# An antibody Fv against the HPr protein of Lacrimispora indolis

A phenylalanine near the N terminus marks this site on the HPr family phosphocarrier protein of Lacrimispora indolis. Around it lie a β-sheet, its loops and neighbouring helices, which the binder, an antibody Fv, meets with both chains. Structures and binding outcomes alike are predictions drawn from modelled interfaces, not measurements.

Target: MEAFNFKVRVPVGIHVRNALLLSQKTVHYQSNIALHKGNRVANAKKLMDIMILRVRCGDEILFIMEGPDEKEMLNGVREFCEKNL

Starting Fv: VH: DVQLQESGPSLVKPSQTLSLTCSVTGDSFTFKIWSWIRKFPGNRLEYMGYVLYDGNTYYNPSLKSRISITRDTSKNQYYLDLNSVTTEDTATYYCANGSGVYWGQGTLVTVSA VL: DIVLTQSPATLSVTPGNSVSLSCRASQSVDDYLHWYQQKSHESPRLLIKAASTLVSGIPSRFSGSGSGTDFTLSINSVETEDFGMYFCQQSFQRPHTFGGGTKLEIK

Predicted structure:
């Protein structure tokens, strides 16, 4: 299991376009991925689950990744967040 | 293989601070979550909180700022401090990794005058 | 807090028979529901992750099903080493909570 904490910097937060890009990135991995905001959780492979969290600029979010390629997924998700969020 | 082990006192007096150490071997703290859970007499389990690899924490609101979880990455250890204990804090305390696959053996802490 | 209600509180079974243990959540936890076994003087042992995923090294006689609010742990052909406490735990919403447990004992 791998965990990655990130503070969202993009002014719009997570909105439909970057939520879609995130879900498209994560579905290429076999591992499971959960996105936590505060006390709520979403499946980060599902666009609508990500959108329902209503992540805003300045929010702390936490990814939990678990599966056979979890370390590769971690690296991909970290790169995605640094470039897009 | 990952191993966790709790250490600390088995007896604490009311109003004192309960302090426990979890020693971790076979894993690094990088990109990990480390938890404390306790089991009361009568088989009730309570998730107390966690510390992330970066020092960020989550605490169960039931513990009302009495709790502090910290880590020392150079020693591969993380810690539980529970302030102002009462007899109701008597429990077996476990450290566990974030997935719940690896647990320490547990340590019974009795709070008694 | 999400309340997990386990039933029955105690389940007596003859080895070789199959059993089902129930966990009901006060609100949906999707599939973020996990099952633990705890024997006397031992630490909890994770059996099933995410409602139905068997953890590596756990015997295949254990299985999990359900989603949302109603979850079941099944043990096909109970063995003598299976007696002990069983807990469900949700990780859908913080604080993470545990059920009150089901004691599986020999009939």
């Amino acid at each position: 299991m791998e965990a990655f904490n990130f503070k969202v910097r993009v002014p719009v937060g997570i909105h439909v376009r970057n939520a879609l890009l995130l879900s498209q990135k994560t579905v290429h991995y076999q591992s499971n991925i959960a996105l936590h905001k505060g006390n709520r959780v979403a499946n980060a492979k599902k666009l609508m689950d990500i959108m329902i969290l209503r992540v805003r600029c300045g929010d702390e979010i936490l990814f939990i990744m678990e599966g056979p390629d979890e370390k590769e997924m971690l690296n991909g998700v970290r790169e995605f967040c640094e470039k897009n969020l | 293989d990952v191993q966790l082990q709790e250490s600390g006192p088995s007896l604490v007096k009311p109003s004192q601070t309960l302090s426990l150490t979890c020693s971790v071997t076979g894993d690094s703290f990088t990109f990990k979550i480390w938890s404390w859970i306790r089991k009361f007499p009568g088989n009730r389990l309570e998730y107390m909180g966690y510390v992330l690899y970066d020092g960020n924490t989550y605490y169960n609101p039931s513990l009302k700022s009495r709790i502090s979880i910290t880590r020392d990455t150079s020693k591969n250890q993380y810690y539980l401090d529970l302030n102002s204990v009462t007899t109701e804090d008597t429990a077996t305390y476990y450290c566990a990794n974030g997935s719940g696959v690896y647990w320490g053996q547990g340590t019974l802490v009795t709070v008694s005058a | 807090d999400i309340v997990l209600t386990q039933s029955p509180a105690t389940l007596s079974v003859t080895p070789g028979n199959s059993v089902s243990l129930s966990c009901r959540a006060s609100q949906s936890v999707d599939d973020y529901l996990h099952w633990y076994q705890q024997k006397s003087h031992e630490s909890p042992r994770l059996l099933i992750k995410a409602a139905s995923t068997l953890v590596s090294g756990i015997p295949s006689r254990f299985s999990g099903s359900g989603s949302g609010t109603d979850f079941t742990l099944s043990i096909n052909s109970v063995e003598t080493e299976d007696f002990g406490m069983y807990f469900c735990q949700q990780s859908f919403q913080r604080p993470h909570t545990f059920g009150g447990g089901t004691k599986l004992e020999i009939k």

H: and L: denote heavy- and light-chain residues, numbered sequentially along each chain; residues without a prefix belong to the target. Each round mutates the working design, the best so far, and is compared with it.

## The first strand and the adjoining sheet

Consider H:D54S in round 1: predicted affinity falls sharply. The CDR-H2 aspartate hydrogen-bonds to N5 on the target's first strand, and with serine no reliable complex emerges. Serine is shorter and uncharged, and may be a poor partner for that amide.

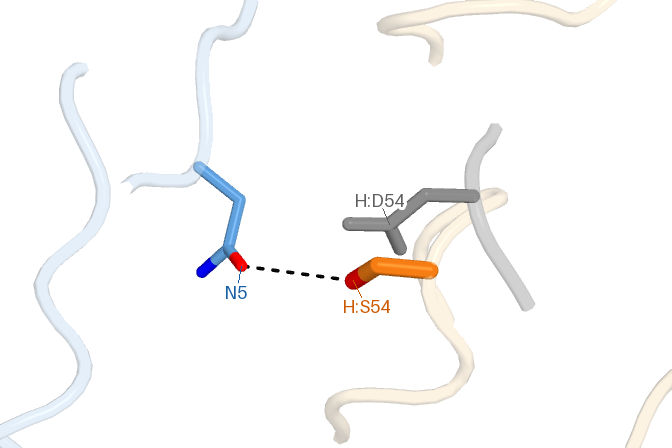
H:D54S near N5, with old side chains gray, new ones orange and target residues blue in all close-ups. Each close-up shows one of several predicted models, with close polar atoms joined by dashes; the description keeps to bonds found in a majority of the models.

In round 2, H:D54Q/L:Y32F/L:F92P is predicted to bind far more loosely. Glutamine only grazes N5. Both light-chain positions leave V41, with L:F32 settling against N32 and L:P92 against A34 and I64, while L:R94 loses contacts with N39. The blame cannot be divided among the mutations.

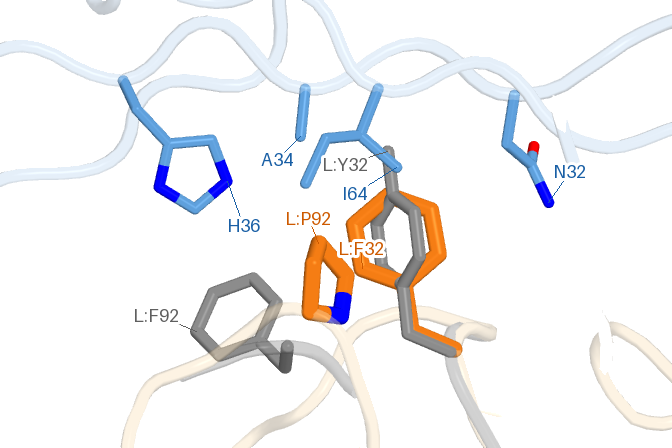
L:Y32F/L:F92P with N32, A34, H36 and I64, the old binder overlaid on the new pose.

The H:I33L/L:S91D variant of round 3 has a much weaker predicted grip. H:I33 in CDR-H1 rests on A3 and I64, whereas L:S91 in CDR-L3 merely brushes H36 and V41. The variant cannot be placed with confidence; altered branching or a partly buried charge could be responsible.

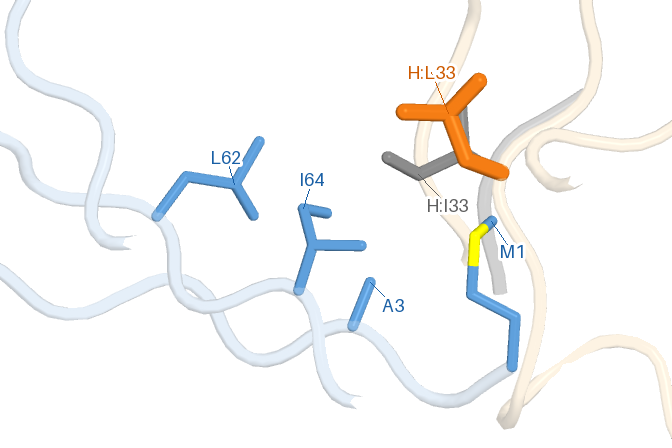
H:I33L with M1, A3, L62 and I64, overlaid on the earlier pose.

For H:Y50N/L:F92Y/L:R94S, round 4 computes far weaker binding. H:Y50 hardly reaches L62 and L:F92 lies against V41, but L:R94 in CDR-L3 holds the G38–N39 loop through packing and hydrogen bonds. Losing that long side chain is a plausible cause, though the mutations are confounded and the variant's pose is uncertain.

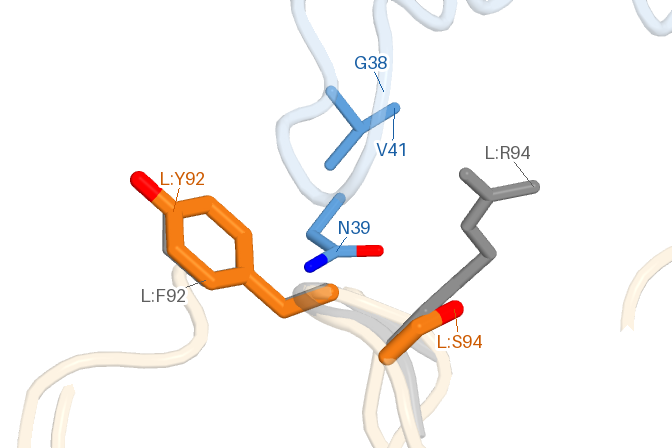
L:R94S/L:F92Y with G38, N39 and V41, overlaid on the earlier pose.

## E66 and the heavy-chain loops

L:K49P, in round 5, appears in the model to impair binding severely. This framework lysine lies against E66 and forms a salt bridge with it. Proline removes the charge and constrains the backbone, either of which might explain why no dependable pose remains.

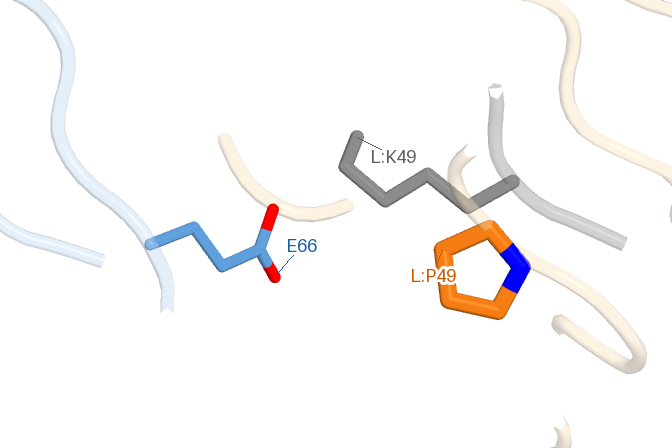
L:K49P beside E66.

Round 6 sets H:Y50V/H:D54Y/H:G98L against the working design, and its predicted binding is much worse. H:Y50 and H:G98 only skim L62 and M1, respectively, while H:D54 supplies the bond to N5. No convincing complex forms. Losing the carboxylate fits round 1, although leucine could also crowd CDR-H3.

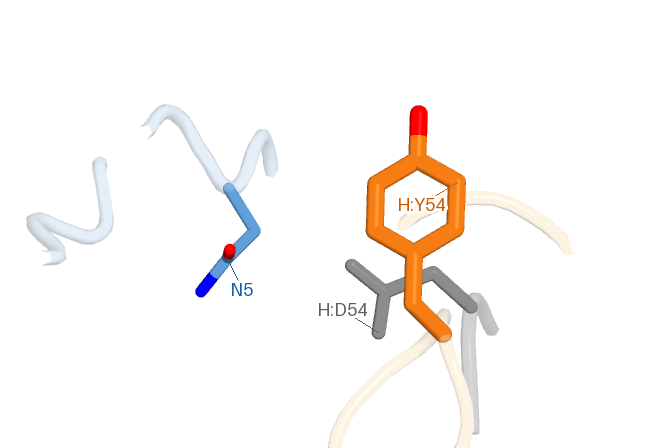
H:D54Y beside N5.

With H:F31G/H:S99N/L:F92E in round 7, predicted affinity drops steeply. H:F31 pairs its backbone with that of A3 and sets its ring against F4 and the helical L74 and R78. Glycine has no side chain to offer there, and the other mutations alter the residues resting on M1 and V41. With the pose unresolved, any of them may contribute.

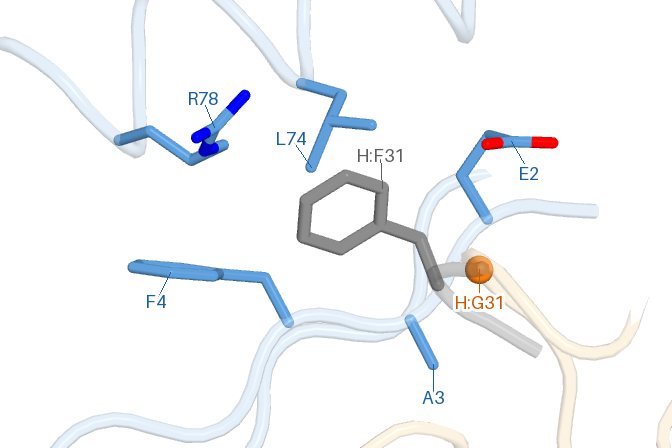
H:F31G with E2, A3, F4, L74 and R78, overlaid on the earlier pose.

H:I33D/H:Y50K/L:F92D, in round 8, is likewise expected to bind far more loosely. It puts charges at positions facing A3, I64, L62 and V41, and yields no trustworthy pose. These nonpolar residues probably offer little compensation for stripping water from charged groups.

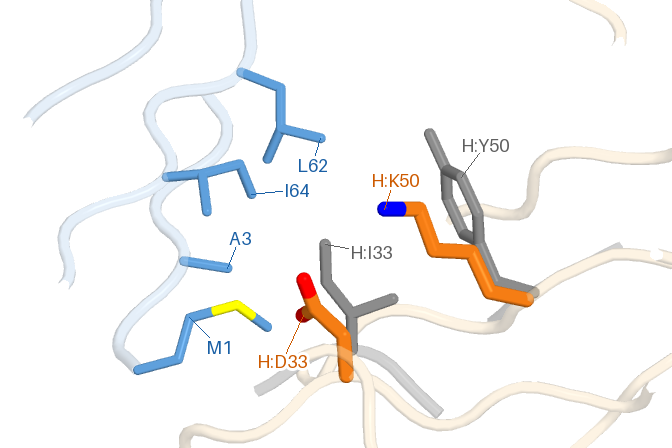
H:I33D/H:Y50K with M1, A3, L62 and I64, overlaid on the earlier pose.

## The V41 strand and the CDR-H2 edge

The L:Q93Y variant of round 9 has a tighter predicted grip and becomes the working design. Glutamine in CDR-L3 lay against N39; tyrosine instead covers V41, a suitable partner for an aromatic ring. CDR-L1 also engages, with L:D30 hydrogen-bonding to N43 and L:Y32 to the A34 backbone. These gains apparently outweigh lost heavy-chain packing on N5 and M1.

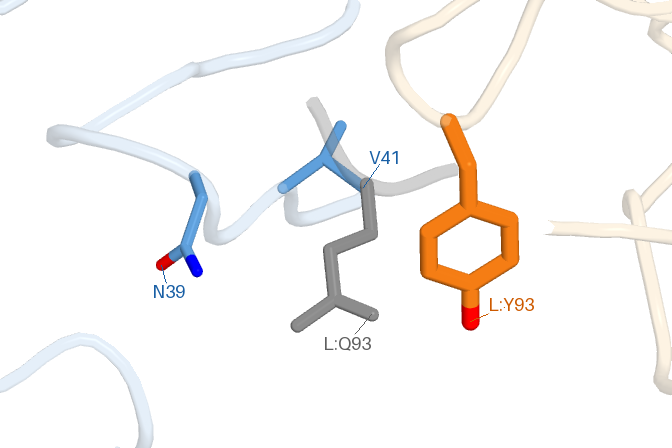
L:Q93Y with N39 and V41.

Round 10 computes weaker binding for H:Y53W, which is discarded. The CDR-H2 tyrosine lies over A3 and F4 and hydrogen-bonds to the N5 backbone. Tryptophan makes no lasting contact, and H:L52 leaves L62, although L:D30 gains a salt bridge to K46. The larger ring may fit this edge poorly.

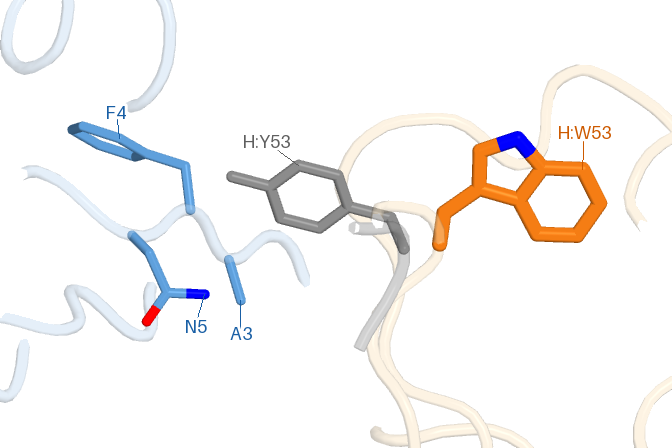
H:Y53W with A3, F4 and N5.

H:S99N/L:R94K, in round 11, is predicted to impair binding greatly. Asparagine gains packing on M1 and E66 and a hydrogen bond to E66. Lysine, however, keeps neither arginine's packing on H36 nor its bond to the G38 backbone. The pose shifts, and CDR-L1 loses contacts with N32, A34 and N43. Positive charge alone may not replace the flat guanidinium group, though neither mutation is tested separately.

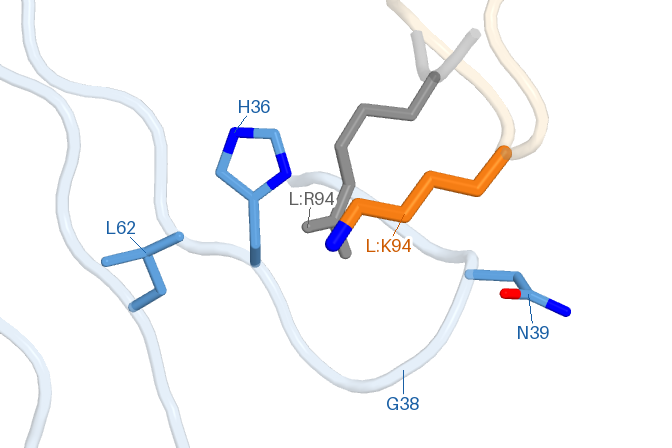
L:R94K with H36, G38, N39 and L62.

## The CDR-L1 and CDR-H1 flanks

In round 12, L:Y32F/L:V55M/L:H96Y is modelled as binding better, and all three mutations are carried forward. L:F32 gives up the hydrogen bond to A34 but extends its packing from N32 and A34 to I33 and N43. L:M55, like the valine it replaces, has no consistent target contact, and L:Y96 just reaches M1 and I64. The broader packing is a plausible cause, but is not isolated.

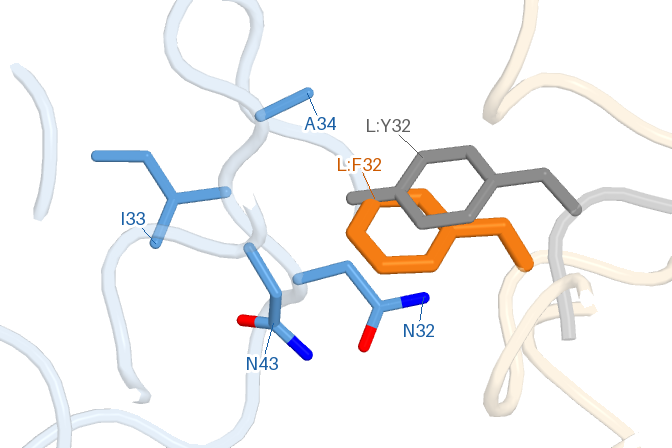
L:Y32F with N32, I33, A34 and N43.

Round 13 brings H:F31Y/L:D30W, which raises predicted affinity and is kept. H:Y31 retains the ring's contacts and adds a hydrogen bond to R78. L:W30 trades polar bonds to N43 and K46 for packing on both, and removes a negative charge near D49. L:F92 also gains contact with A34. Either mutation could account for the improvement.

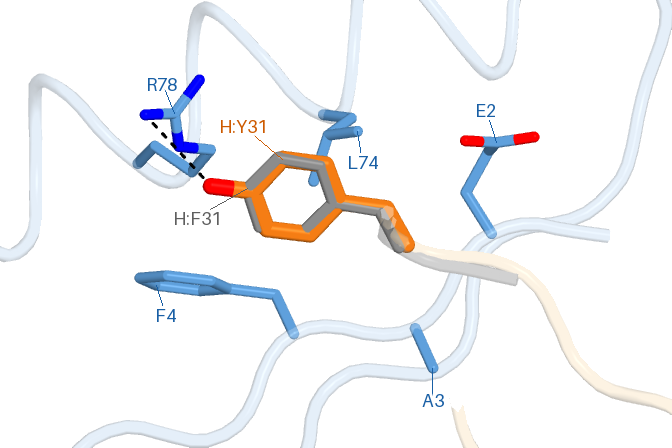
H:F31Y with E2, A3, F4, L74 and R78.

L:F92N, in round 14, is predicted to bind far more loosely. By now the phenylalanine spans A34, V41, A42 and N43, whereas asparagine makes only glancing contact with V41. This lone mutation suggests that the patch needs a broad nonpolar side chain.

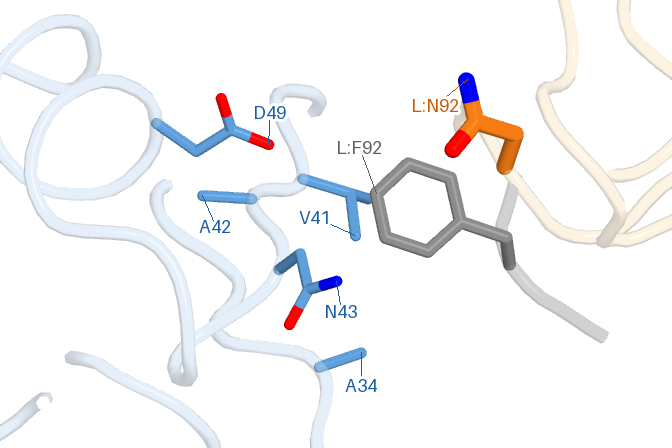
L:F92N with A34, V41, A42, N43 and D49.

The predicted grip of H:Y53F/H:D54E/L:D31N, in round 15, is about the same, so the working design stands. H:E54 preserves the hydrogen bond to N5, and L:N31 the one to N32. H:F53 loses tyrosine's contacts with little net cost, so their loss alone may not explain round 10. Glutamate's tolerance supports the inference that a carboxylate matters at H:54.

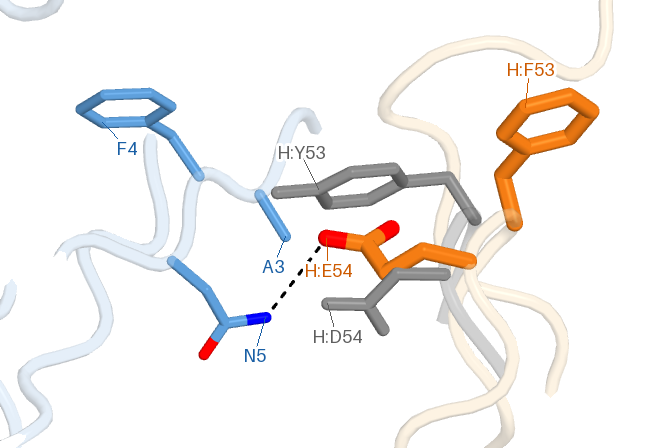
H:Y53F/H:D54E with A3, F4 and N5.

For H:Y31T, round 16 computes essentially unaltered binding, and the mutation is not adopted. Threonine loses F4 and R78 but keeps the backbone bond to A3 and the packing on L74, and adds a hydrogen bond to E2. That exchange may compensate for the missing ring.

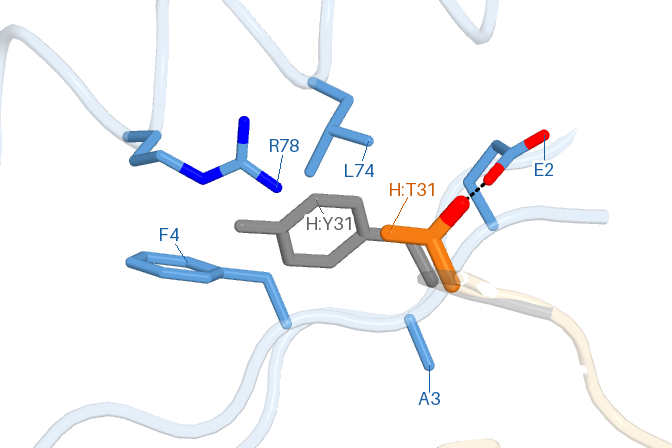
H:Y31T with E2, A3, F4, L74 and R78.

## The interface as a whole

The best design is that of round 13, carrying H:F31Y and L:D30W/L:Y32F/L:V55M/L:Q93Y/L:H96Y. Its interface is modelled with confidence, and it is predicted to bind far better than the starting Fv.

Final Fv: VH: DVQLQESGPSLVKPSQTLSLTCSVTGDSFTYKIWSWIRKFPGNRLEYMGYVLYDGNTYYNPSLKSRISITRDTSKNQYYLDLNSVTTEDTATYYCANGSGVYWGQGTLVTVSA VL: DIVLTQSPATLSVTPGNSVSLSCRASQSVWDFLHWYQQKSHESPRLLIKAASTLMSGIPSRFSGSGSGTDFTLSINSVETEDFGMYFCQQSFYRPYTFGGGTKLEIK

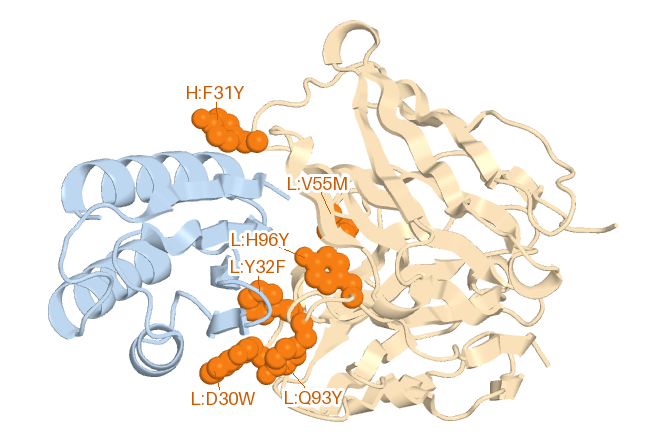
The final complex, with the target pale blue, the binder pale orange and side chains that differ from the start as orange spheres.

The predictions favor aromatic cover for the target's sheet, most clearly phenylalanine at L:92 and tyrosine at L:93 around V41. L:F32 and L:W30 extend that cover towards N32 and K46, though each arrives with other mutations. Specific polar partners complete the interface: a carboxylate at H:54 for N5, lysine at L:49 for E66 and, less certainly, arginine at L:94 for H36 and G38. H:31 pairs with the A3 backbone and accepts either tyrosine or threonine, while H:I33 supplies nonpolar packing on A3 and I64.

The predictions disfavor serine at H:54, tryptophan at H:53, proline at L:49 and a small polar residue at L:92. Charges facing the nonpolar residues A3, V41, L62 and I64 also look best avoided, although that evidence comes only from combined mutations.